# Reading a minibinder interface on dTDP-4-dehydrorhamnose 3,5-epimerase

The target is dTDP-4-dehydrorhamnose 3,5-epimerase: MLKFNKIETILEGAFIIEPVIFYDERGFFMETYNKKEFNKIGLNVDFVQDNHSKSSKGVLRGLHFQSKHSQGKLVRVIKGRVFDVAVDIRVGSPSFGQYYGVELSEKNKRMFYIPKGFAHGFLALEETEFVYKTTDYYYSAYDRGIRWNDPDINIKWPLDKIEDSRLIISEKDSKLPFLKDIELPFKYEK

The starting design is a helical minibinder of 65 residues: SEEERRRLEKSLDAAKGAIKVEKRFLRIKEEQGGATEEDKEQVREVIREYKAKYRELRRELRAVQ

Predicted complex (target, then binder):
Amino acid sequence: MLKFNKIETILEGAFIIEPVIFYDERGFFMETYNKKEFNKIGLNVDFVQDNHSKSSKGVLRGLHFQSKHSQGKLVRVIKGRVFDVAVDIRVGSPSFGQYYGVELSEKNKRMFYIPKGFAHGFLALEETEFVYKTTDYYYSAYDRGIRWNDPDINIKWPLDKIEDSRLIISEKDSKLPFLKDIELPFKYEK
Amino acid sequence: SEEERRRLEKSLDAAKGAIKVEKRFLRIKEEQGGATEEDKEQVREVIREYKAKYRELRRELRAVQ
Repeated sequence: MLKFNKIETILEGAFIIEPVIFYDERGFFMETYNKKEFNKIGLNVDFVQDNHSKSSKGVLRGLHFQSKHSQGKLVRVIKGRVFDVAVDIRVGSPSFGQYYGVELSEKNKRMFYIPKGFAHGFLALEETEFVYKTTDYYYSAYDRGIRWNDPDINIKWPLDKIEDSRLIISEKDSKLPFLKDIELPFKYEK
Repeated sequence: SEEERRRLEKSLDAAKGAIKVEKRFLRIKEEQGGATEEDKEQVREVIREYKAKYRELRRELRAVQ
């Protein structure tokens, strides 16, 4: 019996992963990463860093990538709810410039694997504690991004779900370049 | 415009992809057993939300054609 259910998205290499949850009178237990079990579902990567952030409702972070030391990311929400987005930026990919968005929450316990060569971001639909593993370390010198409202990617952020809350974006993220103005180092390989 | 059409088509593809993913999860829950009816209904509600979004995007696309 598998401990994780994996579904491929329309973006090759990006997966939604749902852990099997074990309940009893005390609560629940689930594995959220297990190298052996991930190998069984075809995700053969080594994670080297874990990160944890907290965001208020209406915070939008991204779209981020590292131009060198590209990171695969396994993301999940331990409290709250986000609309999580991956954008394929591998030059030559059949889905280049296309996004996939998914709701991740404390309730649905789903995880999103975003491979190297993708940009990543999210909109917090509630106050959220977001945790993720990366396949390479953070290098500020290579930290890059694409503007959240890029007209060519045209992400349909569920802004109606933050209701009367304001959209909150850092100054840095609000000034990121558009996709057409960026040199991209990633090449698509079959 | 042609640019606006292309943007909406990308959004339609994303919504369609989301519906496909959720339908796959619902099928897994139906086939493996052990999922409660509440678990399945939660997935069905998410599917309904994405379908509503897809229909809204379809209307927008027709408005620019």

The target site spans strands bearing Ile7, Glu18 and Gln98 to Val102, along with loops bearing Lys107, Arg110 and Pro151 to Lys156. All structures and binding effects here are model predictions, so experiments might show something different.

Each step mutates the binder and compares the variant with the baseline, the best design so far.

## Along the binder's helices

What does Ser11Asp do in helix 1? Predicted affinity falls, and the start remains the baseline. Neither design can be placed reliably on the target, so contacts cannot explain the difference.

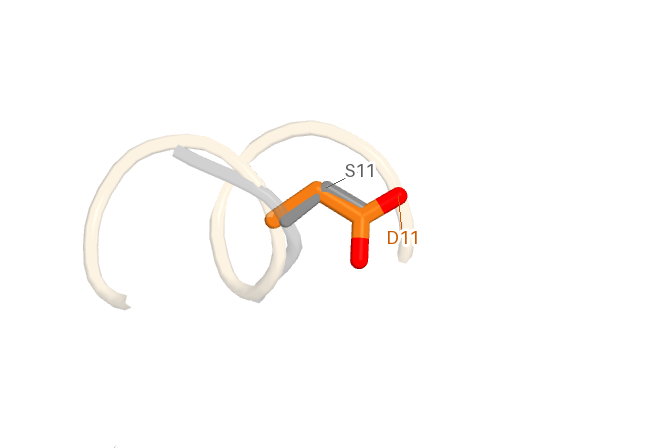
Ser11Asp, with the old binder overlaid on the new pose and no target residue near enough to draw; close-ups show old side chains gray, new ones orange and target residues blue. These views use one predicted model apiece and draw its polar contacts as dashes; a bond that most other predictions lack is treated as absent in the text.

How do two large aromatic side chains, from Gly17Trp and Arg24Trp, fare in the same helix? By the model, this variant is less likely to bind, and it is dropped. Its position on the target is still uncertain, leaving the cause open.

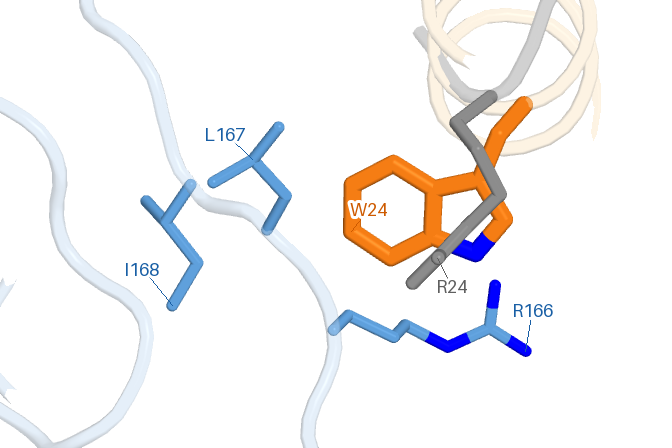
Arg24Trp, with the old binder overlaid on the new pose, near target Arg166, Leu167 and Ile168.

What follows from Asp13Arg in helix 1 and Lys53Gln in helix 2? Computed binding goes up sharply, and both mutations enter the baseline. The binder now takes a well-defined position, with Arg13 hydrogen-bonding to target Gln98 and Gln53 just grazing target Lys156. Arginine offers reach and hydrogen-bond donors that aspartate lacks, which may help, but the effects of the two mutations cannot be separated.

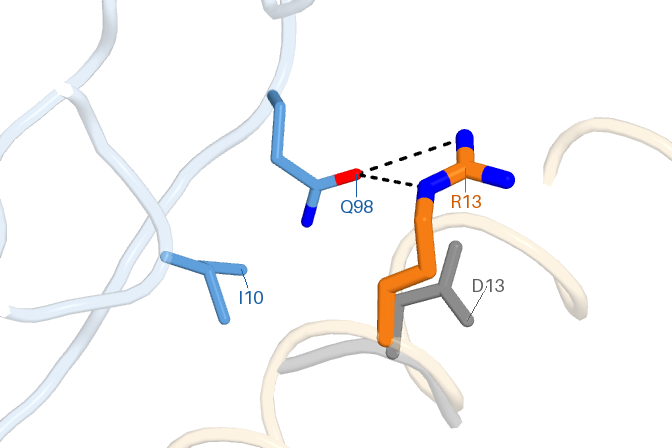
Asp13Arg beside target Ile10 and Gln98.

## Helix 1 across the loops and strands

What happens when Arg7Gln and Phe25Asn put amides at distant points on helix 1? The pair is predicted to destabilize the complex greatly and is set aside. In the baseline, Arg7 rests against target Asn154 and hydrogen-bonds to it through its own backbone, while Phe25 covers target Ile7, Ile16, Glu18 and Arg110. The variant has no dependable placement. A small polar asparagine plausibly suits those isoleucines poorly, though losing Arg7 may matter too.

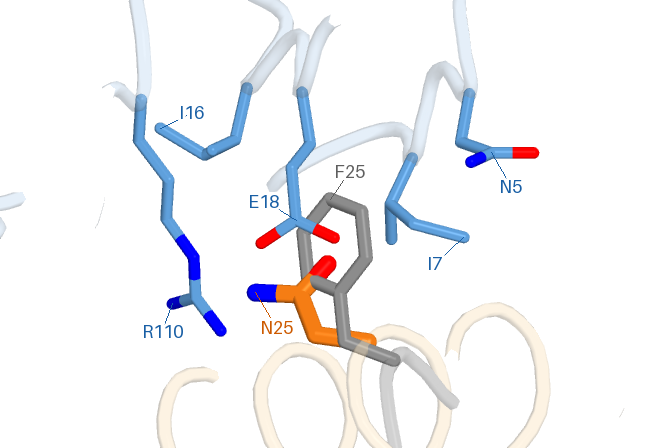
Phe25Asn, overlaid on the earlier pose, with target Asn5, Ile7, Ile16, Glu18 and Arg110.

What about replacing two arginines through Arg7Tyr and Arg13Thr? Predicted affinity falls steeply, so both arginines stay. Tyr7 hardly reaches target Asn154, and Thr13 touches target Gln98 without the former hydrogen bond. Binder Lys10 also loses contact with target Gly97, and binder Ser11 loses its bond to the target Asn154 backbone and its packing against Lys156. This whole stretch of helix seems to loosen.

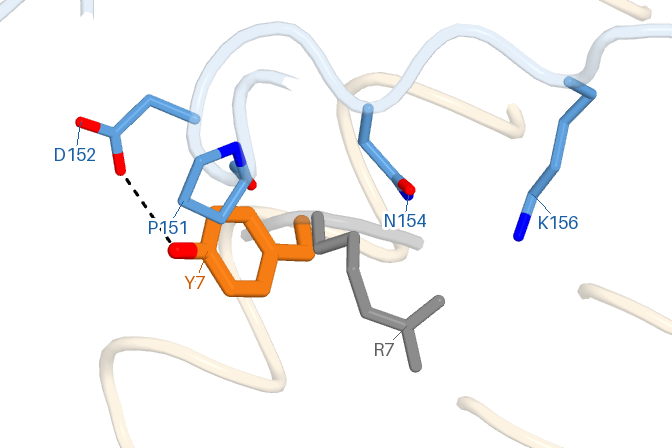
Arg7Tyr near target Pro151, Asp152, Asn154 and Lys156.

How does the design respond to Lys10Ser with Ile28Leu? It becomes more likely to bind, by the model, and both mutations are carried forward. Lys10 lies against target Gly97, Gln98 and Ile153 and bonds to the Asp152 backbone. The shorter Ser10 bonds to the target Ile153 backbone instead, keeping its own backbone bond to Gln98. Leu28 retains its predecessor's contact with target Asn5 and adds the nonpolar Ile7. Either adjustment could account for the gain.

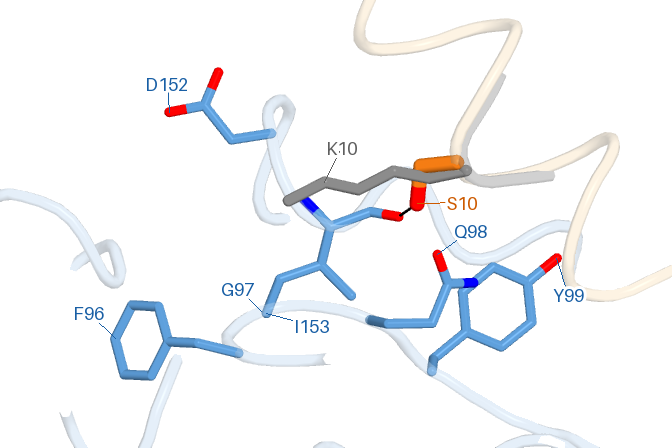
Lys10Ser among target Gly97, Gln98, Asp152 and Ile153.

What does Phe25Ile do alone? It is predicted to stabilize the complex and joins the baseline. Ile25 keeps contact with target Ile7 and Glu18 but gives up Ile16 and Arg110. Binder Val21 now meets target Thr9, while binder Ala18 leaves target Tyr100. A smaller nonpolar side chain may let the helix settle more comfortably, even though it touches less of the target.

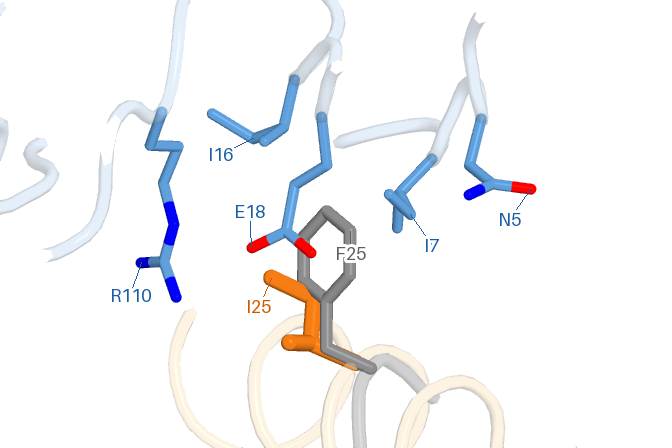
Phe25Ile with target Asn5, Ile7, Ile16, Glu18 and Arg110.

What if Ala14Lys and Gln42Arg add a positive charge to each helix? Computed binding goes down, and neither is kept. Lys14 preserves alanine's contact with target Tyr99, reaches Ile10 and hydrogen-bonds to Gln98. Arg42 extends from target Lys107 to Asn108, and binder Thr36 and Asp39 pick up target Tyr23. However, binder Arg7 loses its packing against target Pro151 and Asn154 and its backbone bond to the latter, which may outweigh the additions.

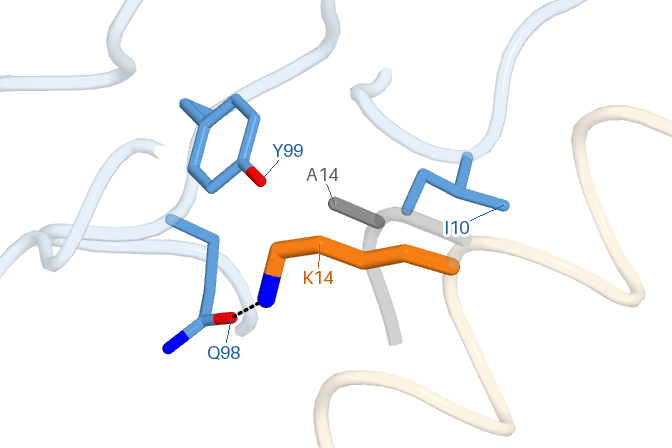
Ala14Lys beside target Ile10, Gln98 and Tyr99.

## Helix 2 and target Lys107

Does shortening an acidic side chain through Glu38Asp matter? Predicted affinity is about level, so the baseline stands. Glu38 only brushes target Lys107, whereas Asp38 forms a salt bridge with it. Such pairs often gain little when water already solvates both charges well, as it may here.

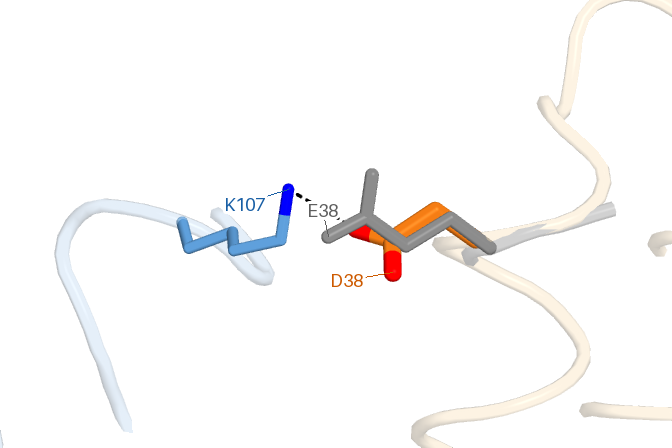
Glu38Asp next to target Lys107.

And what of a new acid one turn along, from Gln42Asp? Computed binding hardly moves, and Gln42 stays. Simple contact with target Lys107 becomes a salt bridge, and binder Ala18 regains target Tyr100. Meanwhile, binder Glu3 comes close to target Asp152, and repulsion between these acids could offset any benefit.

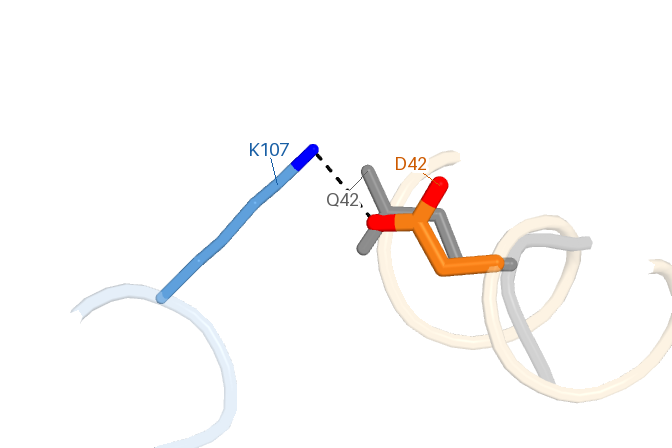
Gln42Asp next to target Lys107.

## The strands and their margins

How do Arg13Val and Ala14Tyr, neighbors in helix 1, work together? They are predicted to destabilize the complex and are discarded. Tyr14 spreads beyond target Tyr99 to Tyr100 and Gly101, bonding to the Gly101 backbone, but Val13 cannot replace arginine's hydrogen bond to target Gln98. Binder Ser10 loses its bonds to target Gln98 and Ile153, as does binder Ser11 to the target Asn154 backbone. The bulky ring may push the helix away, although its effect is not isolated.

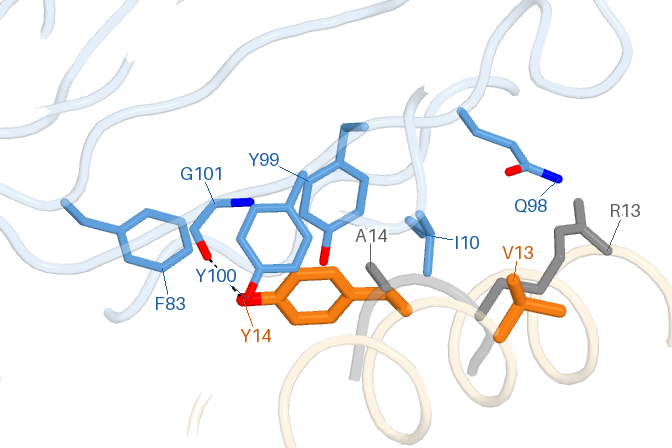
Ala14Tyr and Arg13Val with target Ile10, Phe83 and Gln98 to Gly101.

What comes of Ser10Gln with Ile25Asn? The model finds this variant far less likely to bind, and the baseline holds. No reliable arrangement remains to show Ser10's former bonds to target Gln98 and Ile153, or Ile25's packing against target Ile7 and Glu18. Both variants carrying Asn25 behave this way, suggesting a need for nonpolar surface there, but each includes a second mutation.

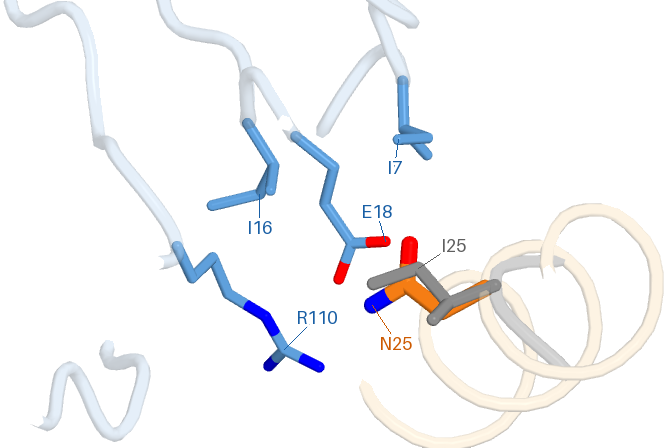
Ile25Asn, overlaid on the earlier pose, with target Ile7, Ile16, Glu18 and Arg110.

What if the same positions take Ser10His and Ile25Arg? Predicted affinity falls a long way, and the pair is rejected. The binder's placement is again uncertain. Histidine may fit awkwardly where serine meets the target backbone. Arginine could in principle pair with target Glu18, but would also bring charge near nonpolar Ile7 and positive Arg110.

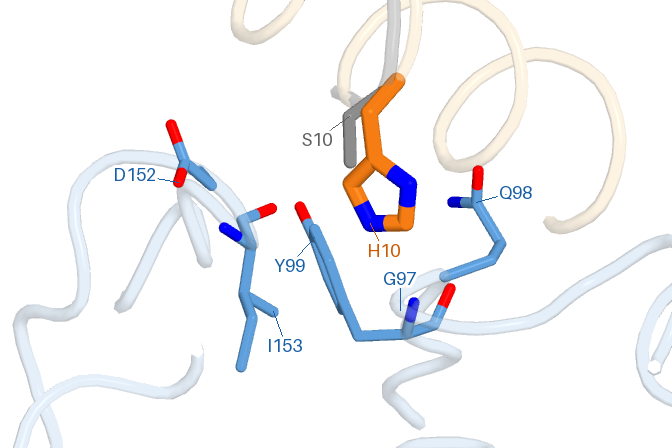
Ser10His, overlaid on the earlier pose, with target Gly97, Gln98, Tyr99, Asp152 and Ile153.

Over on helix 2, what does Asp39Glu change? The variant is about as likely to bind as the baseline, by the model, and is not adopted. Asp39 has no consistent partner, while the longer Glu39 hydrogen-bonds to target Tyr23, and binder Ala18 meets target Tyr100. These additions appear to contribute little.

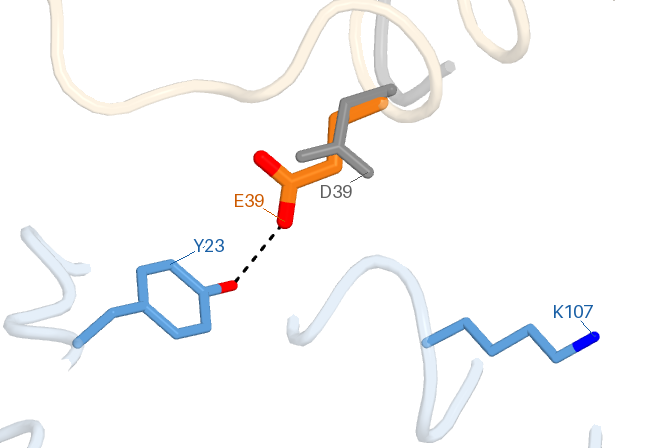
Asp39Glu near target Tyr23 and Lys107.

What happens when Ser10Lys restores the starting lysine in helix 1, alongside Glu22Gln? Computed binding goes down sharply, so neither is retained. The model no longer settles on a placement. Neutral glutamine cannot reproduce the salt bridge from binder Glu22 to target Arg110. Since an earlier baseline docks with Lys10, losing that bridge is a plausible cause, though the loss of serine may contribute.

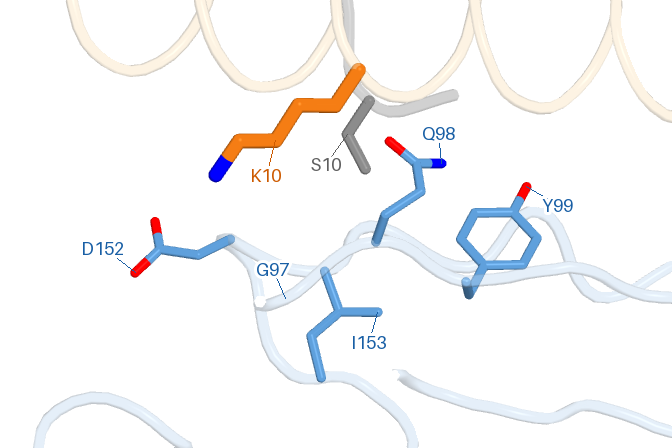
Ser10Lys, overlaid on the earlier pose, with target Gly97, Gln98, Tyr99, Asp152 and Ile153.

How does Leu28Glu, a new charge late in helix 1, fare? Predicted affinity is essentially unchanged, and Leu28 stays. Leucine's packing against target Asn5 and Ile7 gives way to an acid near the like-charged target Glu18. Binder Val21 and Gln32 lose target Thr9 and Asn5, respectively. In possible compensation, binder Arg24 bonds to the target Lys6 backbone and binder Ala18 touches target Tyr100.

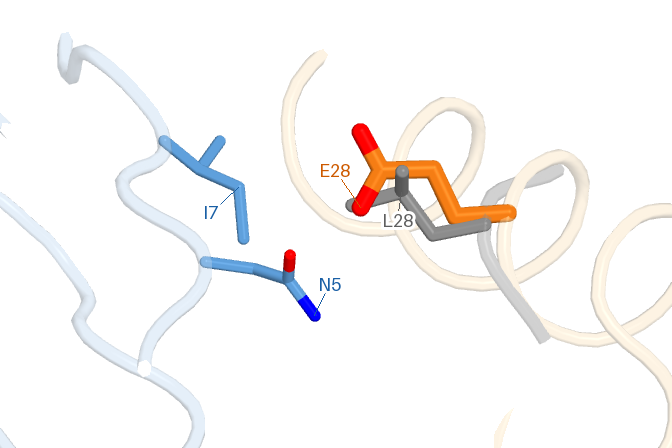
Leu28Glu beside target Asn5 and Ile7.

## The loop around target Asn154

What is the effect of Arg7Glu in helix 1 with Glu38Ile in helix 2? Together they are predicted to destabilize the complex severely, leaving the baseline in place. Glu7 keeps the packing against target Pro151 and Asn154 and the backbone bond to Asn154, but cannot donate arginine's hydrogen bond to the Pro151 backbone. Ile38 loses a marginal contact with target Lys107, and binder Gln32 loses its bond to target Asn5. Reversing the charge near target Asp152 may add to the cost.

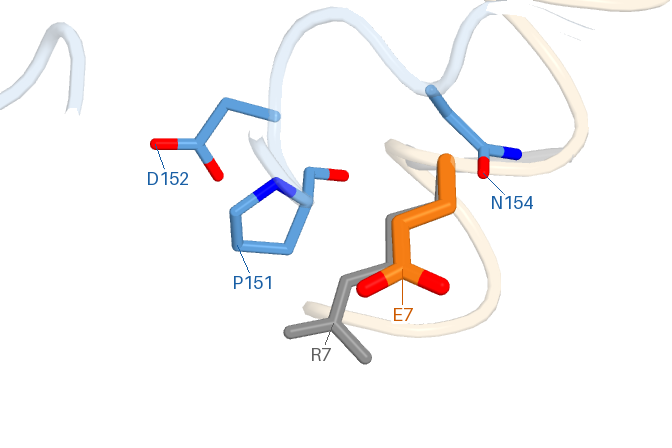
Arg7Glu near target Pro151, Asp152 and Asn154.

What do the modestly larger side chains of Ser11Asp and Ala14Thr bring? Predicted affinity falls markedly, and both are left out. Asp11 gains a salt bridge with target Lys156 but gives up serine's hydrogen bonds to the Asn154 backbone and side chain. Thr14 touches target Tyr99 just as alanine does. Binder Arg7 and Ser10 also lose their backbone bonds to the target, so the new bridge seems a poor trade for this network.

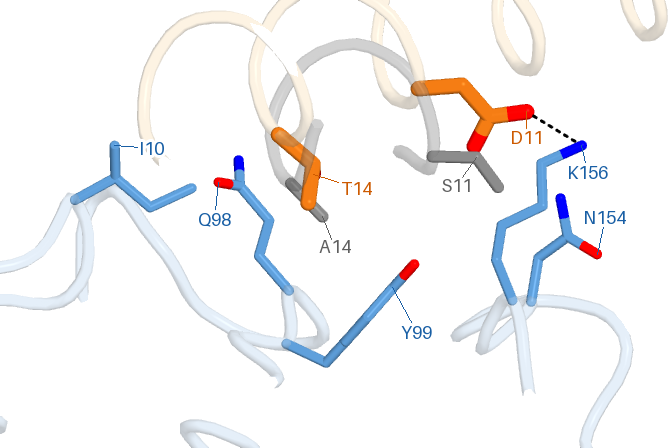
Ser11Asp and Ala14Thr with target Ile10, Gln98, Tyr99, Asn154 and Lys156.

## The whole interface

The highest-ranked design carries Lys10Ser, Asp13Arg, Phe25Ile, Ile28Leu and Lys53Gln, and its predicted affinity is far above that of the start.

Its sequence is: SEEERRRLESSLRAAKGAIKVEKRILRLKEEQGGATEEDKEQVREVIREYKAQYRELRRELRAVQ

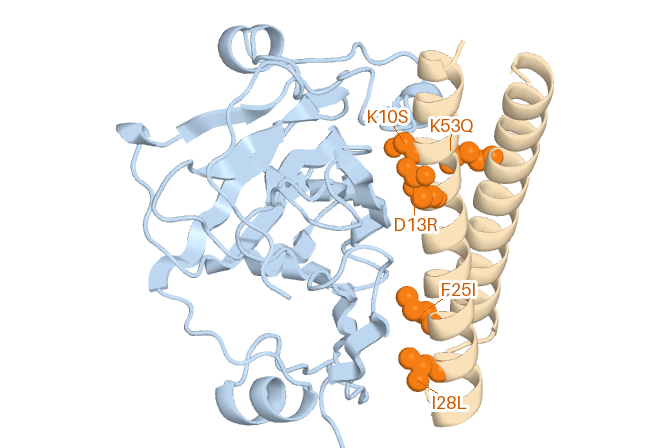
The final complex, with the target pale blue, the binder pale orange and side chains that differ from the start as orange spheres.

What does this target want from a binder? The predictions favor an interface carried mainly by helix 1, beginning with closely fitted polar residues. Binder Arg7, Ser10 and Ser11 hydrogen-bond to the target backbone between Pro151 and Asn154, Arg13 reaches target Gln98, and small Ala14 sits against target Tyr99. Most evidence here comes from paired mutations, so it supports the group more firmly than any one member.

Farther along, the predictions favor nonpolar side chains over target Ile7, with isoleucine preferred to phenylalanine at binder position 25. Binder Val21 and Leu28 flank it, though position 28 also tolerates glutamate. Binder Glu22 and Lys29 border this patch, pairing with target Arg110 and Glu18. On helix 2, Glu49 pairs with target Lys161, while new polar contacts from positions 38, 39 and 42 leave computed binding about the same.

The predictions argue against polar or charged residues at binder position 25, aspartate at 11, extra bulk at 14, and giving up Arg7, Arg13 or Glu22. Above all, they disfavor new contacts that come at the expense of the hydrogen bonds to the target loop around Asn154.